A binder for this site on bacterial 2-C-methyl-D-erythritol 4-phosphate cytidylyltransferase faced a mixed chemical problem. The helices and loops of the surface combined nonpolar side chains with charged groups and exposed backbone, so covering them meant displacing water from polar and greasy atoms alike.

Target sequence: MNTSVVIVCAGNSTRMGGVNKILLPLGERKVIGVTMQAFEKCESVAEIIIVCREADMPAIKEEAEKAGITKLKTCVTGGATRQESVINGIRQISKETELIAVHDGARPLVKPEHIEKVIKDAKVFGGATLGVPVKDTIKTVDDGLIADTPPRNKLYITQTPQIFKRSLYFEGIDFALEHGLDFTDDCQLVEAIGGKVAMTVGDYTNIKITTPEDIAIAEILLKQ

Starting design, an 88-residue minibinder: SLSPENLESIAEAKKFHPKLYKLMMKKQKHQKLRRTGSSEEGEYDEEAAAATDAKMAKVQEQLRAFREEAEAKGLKTSFDGERFGVNQ

Folding the sequences together gives this model.
Amino acid sequence: MNTSVVIVCAGNSTRMGGVNKILLPLGERKVIGVTMQAFEKCESVAEIIIVCREADMPAIKEEAEKAGITKLKTCVTGGATRQESVINGIRQISKETELIAVHDGARPLVKPEHIEKVIKDAKVFGGATLGVPVKDTIKTVDDGLIADTPPRNKLYITQTPQIFKRSLYFEGIDFALEHGLDFTDDCQLVEAIGGKVAMTVGDYTNIKITTPEDIAIAEILLKQ
Amino acid sequence: SLSPENLESIAEAKKFHPKLYKLMMKKQKHQKLRRTGSSEEGEYDEEAAAATDAKMAKVQEQLRAFREEAEAKGLKTSFDGERFGVNQ
């Protein structure tokens, strides 16, 4: 066991009926419970750290117990940005950690076998992200006019987890903090300092729950 | 907790960061000019943008090669997270 997982749940998510969406029902659990179970099943995952709002911590800890989660190390509060929230989680990883995984808490359907594939690729290349090929033709658009059509066979949609070697990821964070940079994802952070990031192909069922319709879709996908 | 050799390896890796940052800022300036065409800051120069991208890629490759050589020698380029409070 050599991977620490930081699961980010503290973003400015749209609440659904006054409840944080990660605490909504999904199958026999809550969204965050299903998410944690995916990582609990991974032999390579040593610990789980949840980044969340302080008010949600009791419910998340209760859900971890009910879901049979043994790898939850701690919950910490998030920051003003996603990058700050990730850093708050990273402060909690153990000294023995070799790989750091960052995952969206609202992606409960990630499969343990795909998590293990990303871990394997991160060991080989230094970094890896889960993702899938685009299915549709993508256009670049300037002022409402189509500017270009990139080759579709080279385009992928990124998902999470995104997983990196400890030292490489910390170098990226150090670079970003030294220069006041805030990247949109963790892959960009590692790319900026010349790290390699593999694209590990997963599947299209690893959706991020962002709307009420996504919960209904996730229920259907969970039954498959 | 790090050996002197590991601390030297980290310091060597950090020497690339200021140049990477400068090239990133130049790249961002070129991207802004491309999107807007021209401005009081100048006009988009495709050759200058490509030269910046090439220089940035070269520095990134040099840093990557340094990390690979250090790892092969058993040296850690181990950024330990001290700057942002890991293991305090």

All structures and outcomes here were computed predictions of the interface, and none was measured in a laboratory. In each round, a script made one change to the working design, the best binder found up to that point.

Round 1 made the change L20→K in the binder's first helix, where leucine had rested against target F175. Computed binding went down sharply, and the variant could not be placed on the target with confidence. A charged amine was probably costly beside this nonpolar patch.

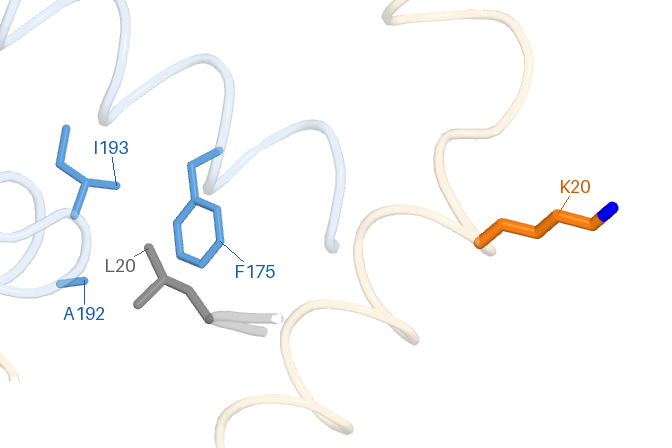
L20→K overlaid on the earlier pose, with the old side chain in gray, the new one in orange, and target F175, A192 and I193 in blue. Only one of the repeated predictions is pictured each time, with dashes for its possible hydrogen bonds; the discussion ignores those that don't recur across predictions.

Round 2 tested Q60→Y in the second helix. The glutamine had hydrogen-bonded to the backbone of target E191 and A192 and lain against G194. The variant was far inferior by the score and had no reliable predicted position. Tyrosine's rigid ring was presumably unable to reproduce the hydrogen bonds of the smaller amide.

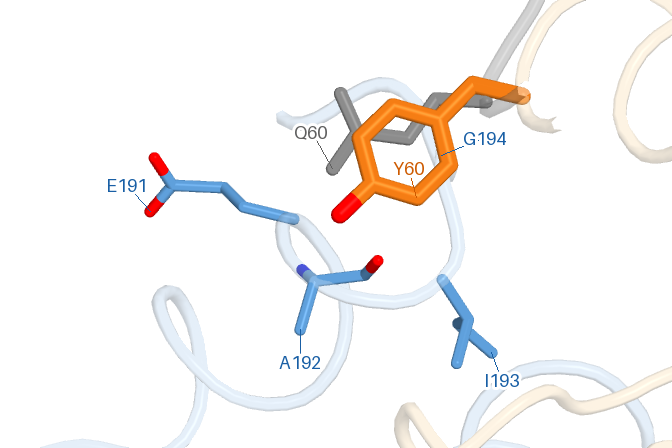
Q60→Y overlaid on the earlier pose, with target E191, A192, I193 and G194.

Round 3 introduced R67→W, also in the second helix. Arginine had touched target L168 and I193, formed a salt bridge with E171 and hydrogen-bonded to the I193 backbone. Computed binding fell steeply, and the arrangement of the complex became uncertain. Tryptophan offered nonpolar surface, but likely could not replace a positive group that reached both a carboxylate and the backbone.

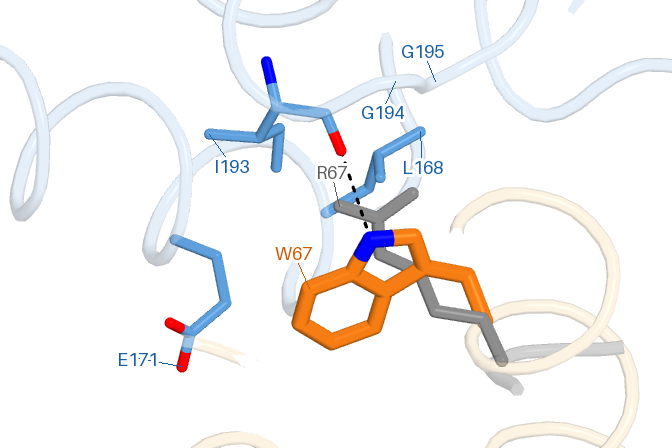
R67→W with target L168, E171, I193, G194 and G195.

In round 4, L20→M replaced the leucine next to target F175. This design was inferior by the score. Methionine still touched F175, but binder Q60 lost its hydrogen bond to the target A192 backbone. The longer, more flexible side chain may have seated the helices less well.

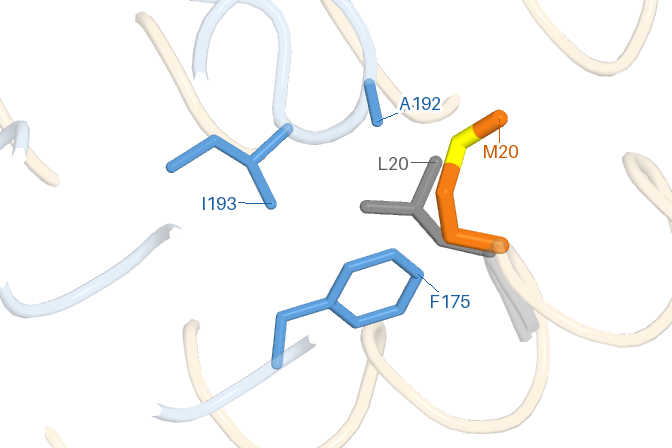
L20→M with target F175, A192 and I193.

Round 5 made R83→Y in the loop after the second helix, where arginine had formed salt bridges with target D174 and E178. Computed binding went up, and the variant became the working design. Tyrosine lay against D174, while binder F79 lost its packing with target F170, E171 and D174. These contact changes, mostly losses, did not explain the gain.

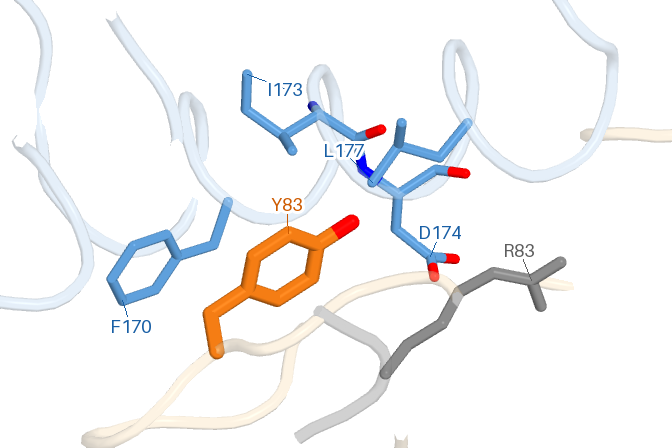
R83→Y with target F170, I173, D174 and L177, the old binder overlaid on the new pose.

Round 6 tested H17→K in the first helix. Histidine had hydrogen-bonded to target E171 and nestled against both E171 and F175. By the score, the result was far inferior. Lysine kept both neighbors and formed a salt bridge with E171, but the binder shifted. Its K14 and Y83 lost their contacts with target D174, while its F79 met target F170 and I173. The compact histidine ring may have set an alignment that the new charge pair could not maintain.

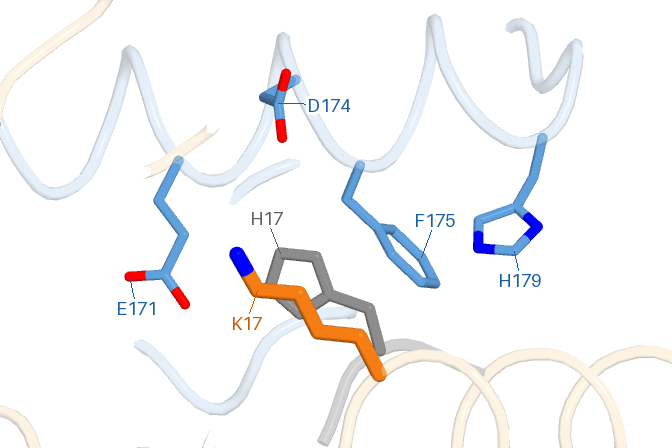
H17→K with target E171, D174, F175 and H179.

Round 7 introduced P18→K at a first-helix position that had made no consistent contact with the target. The variant was superior by the score and became the working design, now carrying K18 and Y83. Lysine only grazed target H179. However, binder K14 switched its salt bridge from target D174 to E178, and binder T77 gained a hydrogen bond to target E171. The benefit was plausibly indirect, since replacing proline restores a backbone hydrogen-bond donor and can relax a helix.

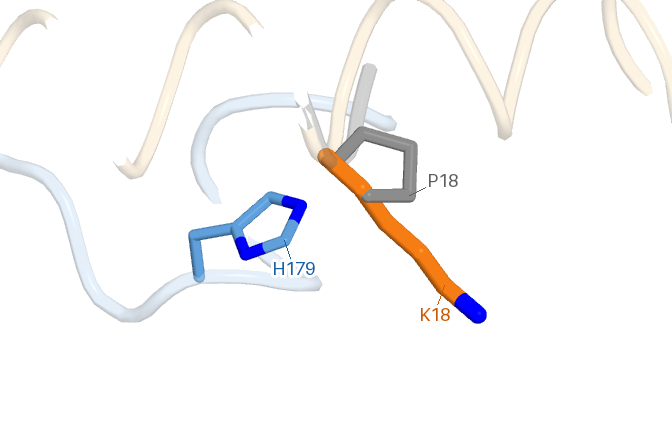
P18→K with target H179.

In round 8, D80→E lengthened a binder loop residue that had paired with target R166 and touched F170. Computed binding held about level, and the change was not kept. Glutamate retained the F170 contact without the salt bridge, while binder F84 gained packing against target R91. Either these effects offset each other or the bridge contributed little.

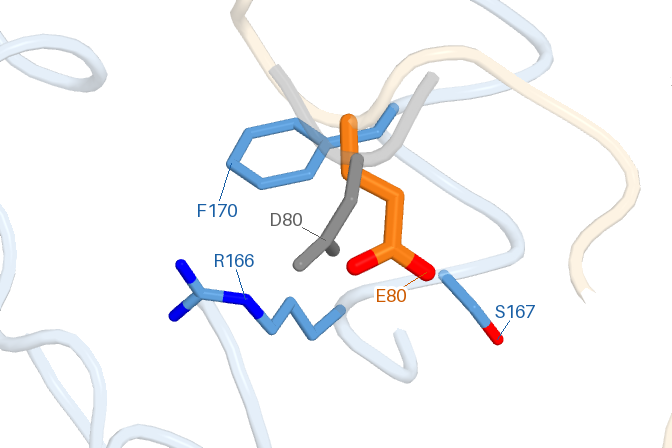
D80→E with target R166, S167 and F170.

Round 9 made Q60→E, replacing the amide that had bonded to the backbone of target E191 and A192 beside G194. Computed binding went down by a wide margin. Glutamate still touched G194, but the hydrogen bonds vanished, and binder L20, M24 and L63 lost contact with target F175, F183 and I193, respectively. A carboxylate cannot donate hydrogen bonds to backbone carbonyls, so this result and the tyrosine result both suggested a need for a precisely placed donor.

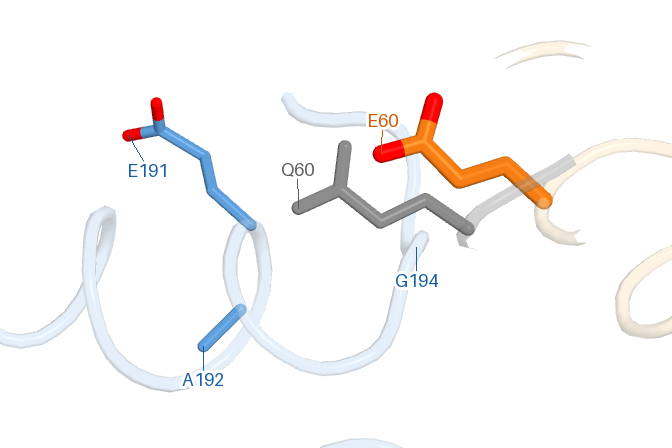
Q60→E with target E191, A192 and G194.

Round 10 tested L20→Y at the leucine contacting target F175. The two designs were comparable by the score, and leucine stayed. The binder moved, bringing Y20 against target G194, its H17 against target I193, and its Y21 and M24 against target A192. In exchange, Y21 left target H179, and M24 left target F175 and L181. The alternative packing apparently compensated for what was lost.

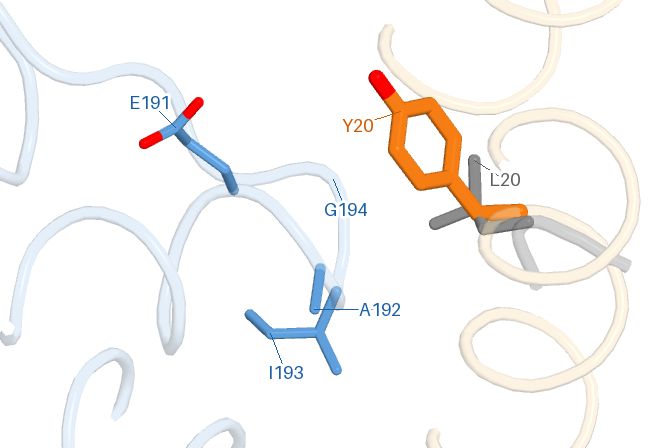
L20→Y with target E191, A192, I193 and G194, the old binder overlaid on the new pose.

Round 11 introduced R67→I. In the working design, this arginine had touched target L168, paired with E171 and bonded to the I193 backbone. The variant was far inferior by the score, and no dependable binding mode emerged. Short, nonpolar isoleucine could supply neither polar interaction, which probably accounted for the drop.

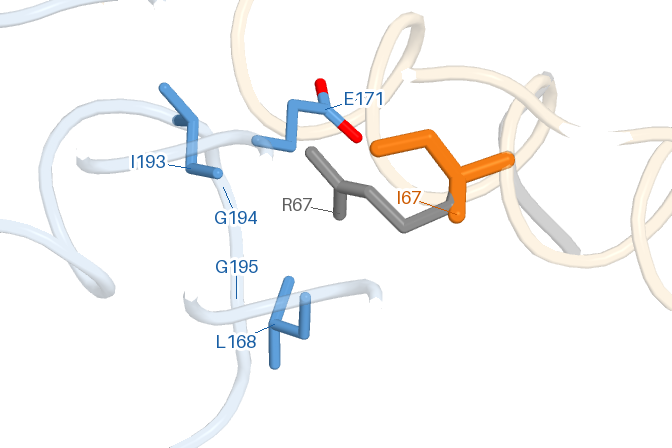
R67→I overlaid on the earlier pose, with target L168, E171, I193, G194 and G195.

In round 12, A13→S added a hydroxyl to a first-helix residue that had only brushed target E171. Computed binding was essentially unchanged, so alanine was retained. Serine formed a hydrogen bond to E171, perhaps gaining no more than it cost to strip water from the two groups.

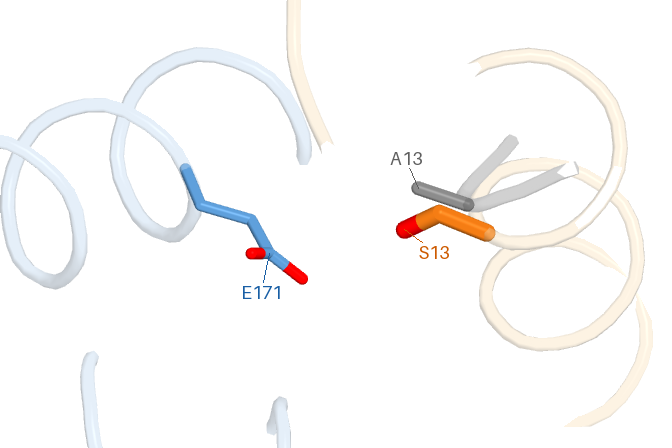
A13→S with target E171.

Round 13 made R67→Y at the arginine linking target L168, E171 and the I193 backbone. Computed binding dropped heavily, and the binder's placement was left in doubt. Tyrosine could donate a hydrogen bond, but apparently that was no substitute for arginine's charge and flexible reach.

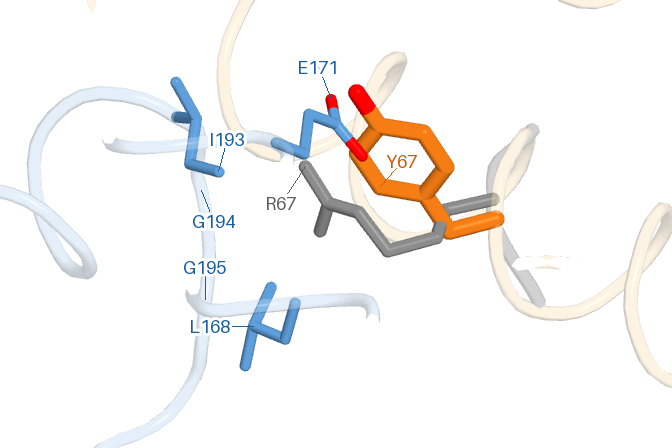
R67→Y overlaid on the earlier pose, with target L168, E171, I193, G194 and G195.

Round 14 tested K14→R in the first helix, where lysine had formed a salt bridge with target E178. The variant roughly tied by the score and was not adopted. Arginine made the same bridge, suggesting that either positive group could serve.

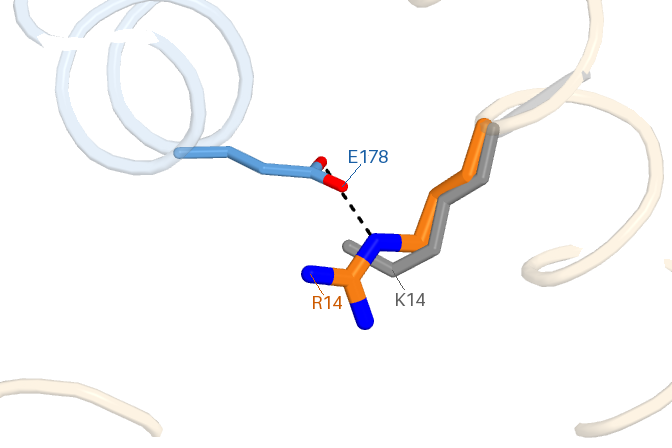
K14→R with target E178.

Round 15 introduced R67→E, reversing the charge of the residue that had contacted target L168, E171 and the I193 backbone. Computed binding went down greatly, with no trustworthy geometry for the complex. Like the other replacements here, glutamate lacked arginine's positive, hydrogen-donating tip, and it may also have repelled E171.

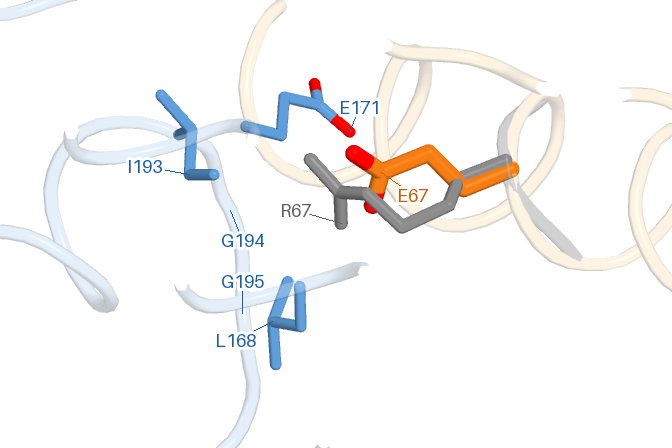
R67→E overlaid on the earlier pose, with target L168, E171, I193, G194 and G195.

The best design overall was the one from round 7, carrying R83→Y and P18→K. It was far superior to the starting design by the score, and its interface was predicted with confidence.

Final sequence: SLSPENLESIAEAKKFHKKLYKLMMKKQKHQKLRRTGSSEEGEYDEEAAAATDAKMAKVQEQLRAFREEAEAKGLKTSFDGEYFGVNQ

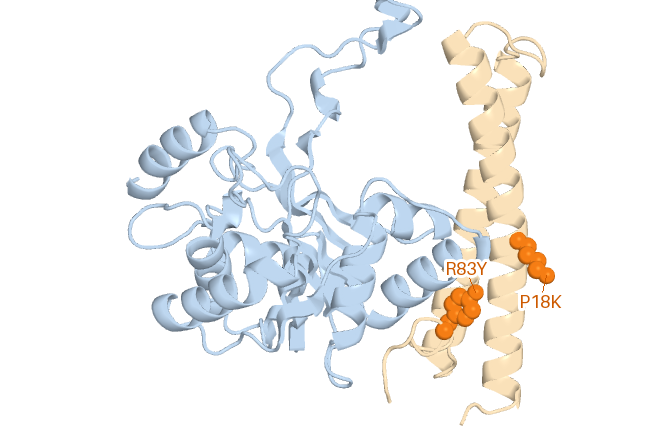
The final complex, with the target in pale blue, the binder in pale orange and the changed side chains K18 and Y83 as orange spheres.

Taken together, the predictions favored a binder whose second helix offered hydrogen-bond donors to the target backbone from E191 to G194. Glutamine was preferred at binder position 60, and arginine at 67, where it also paired with target E171. On the first helix, they favored histidine at 17 and leucine at 20 against target F175, alongside binder Y21 and M24, although tyrosine at 20 was tolerated in a shifted pose. Either lysine or arginine suited position 14, opposite target E178. In the binder loop, F84 covered target I90, F170, I173 and L177, but like Y21 and M24 it was never varied.

The predictions also preferred lysine to proline at binder position 18 and tyrosine to arginine at 83, though neither new residue was among the main final contacts. The choices to avoid were aromatic, aliphatic or acidic replacements at 67, tyrosine or glutamate at 60, lysine at 17 or 20 and, less severely, methionine at 20. A new salt bridge or hydrogen bond did not by itself ensure higher computed binding.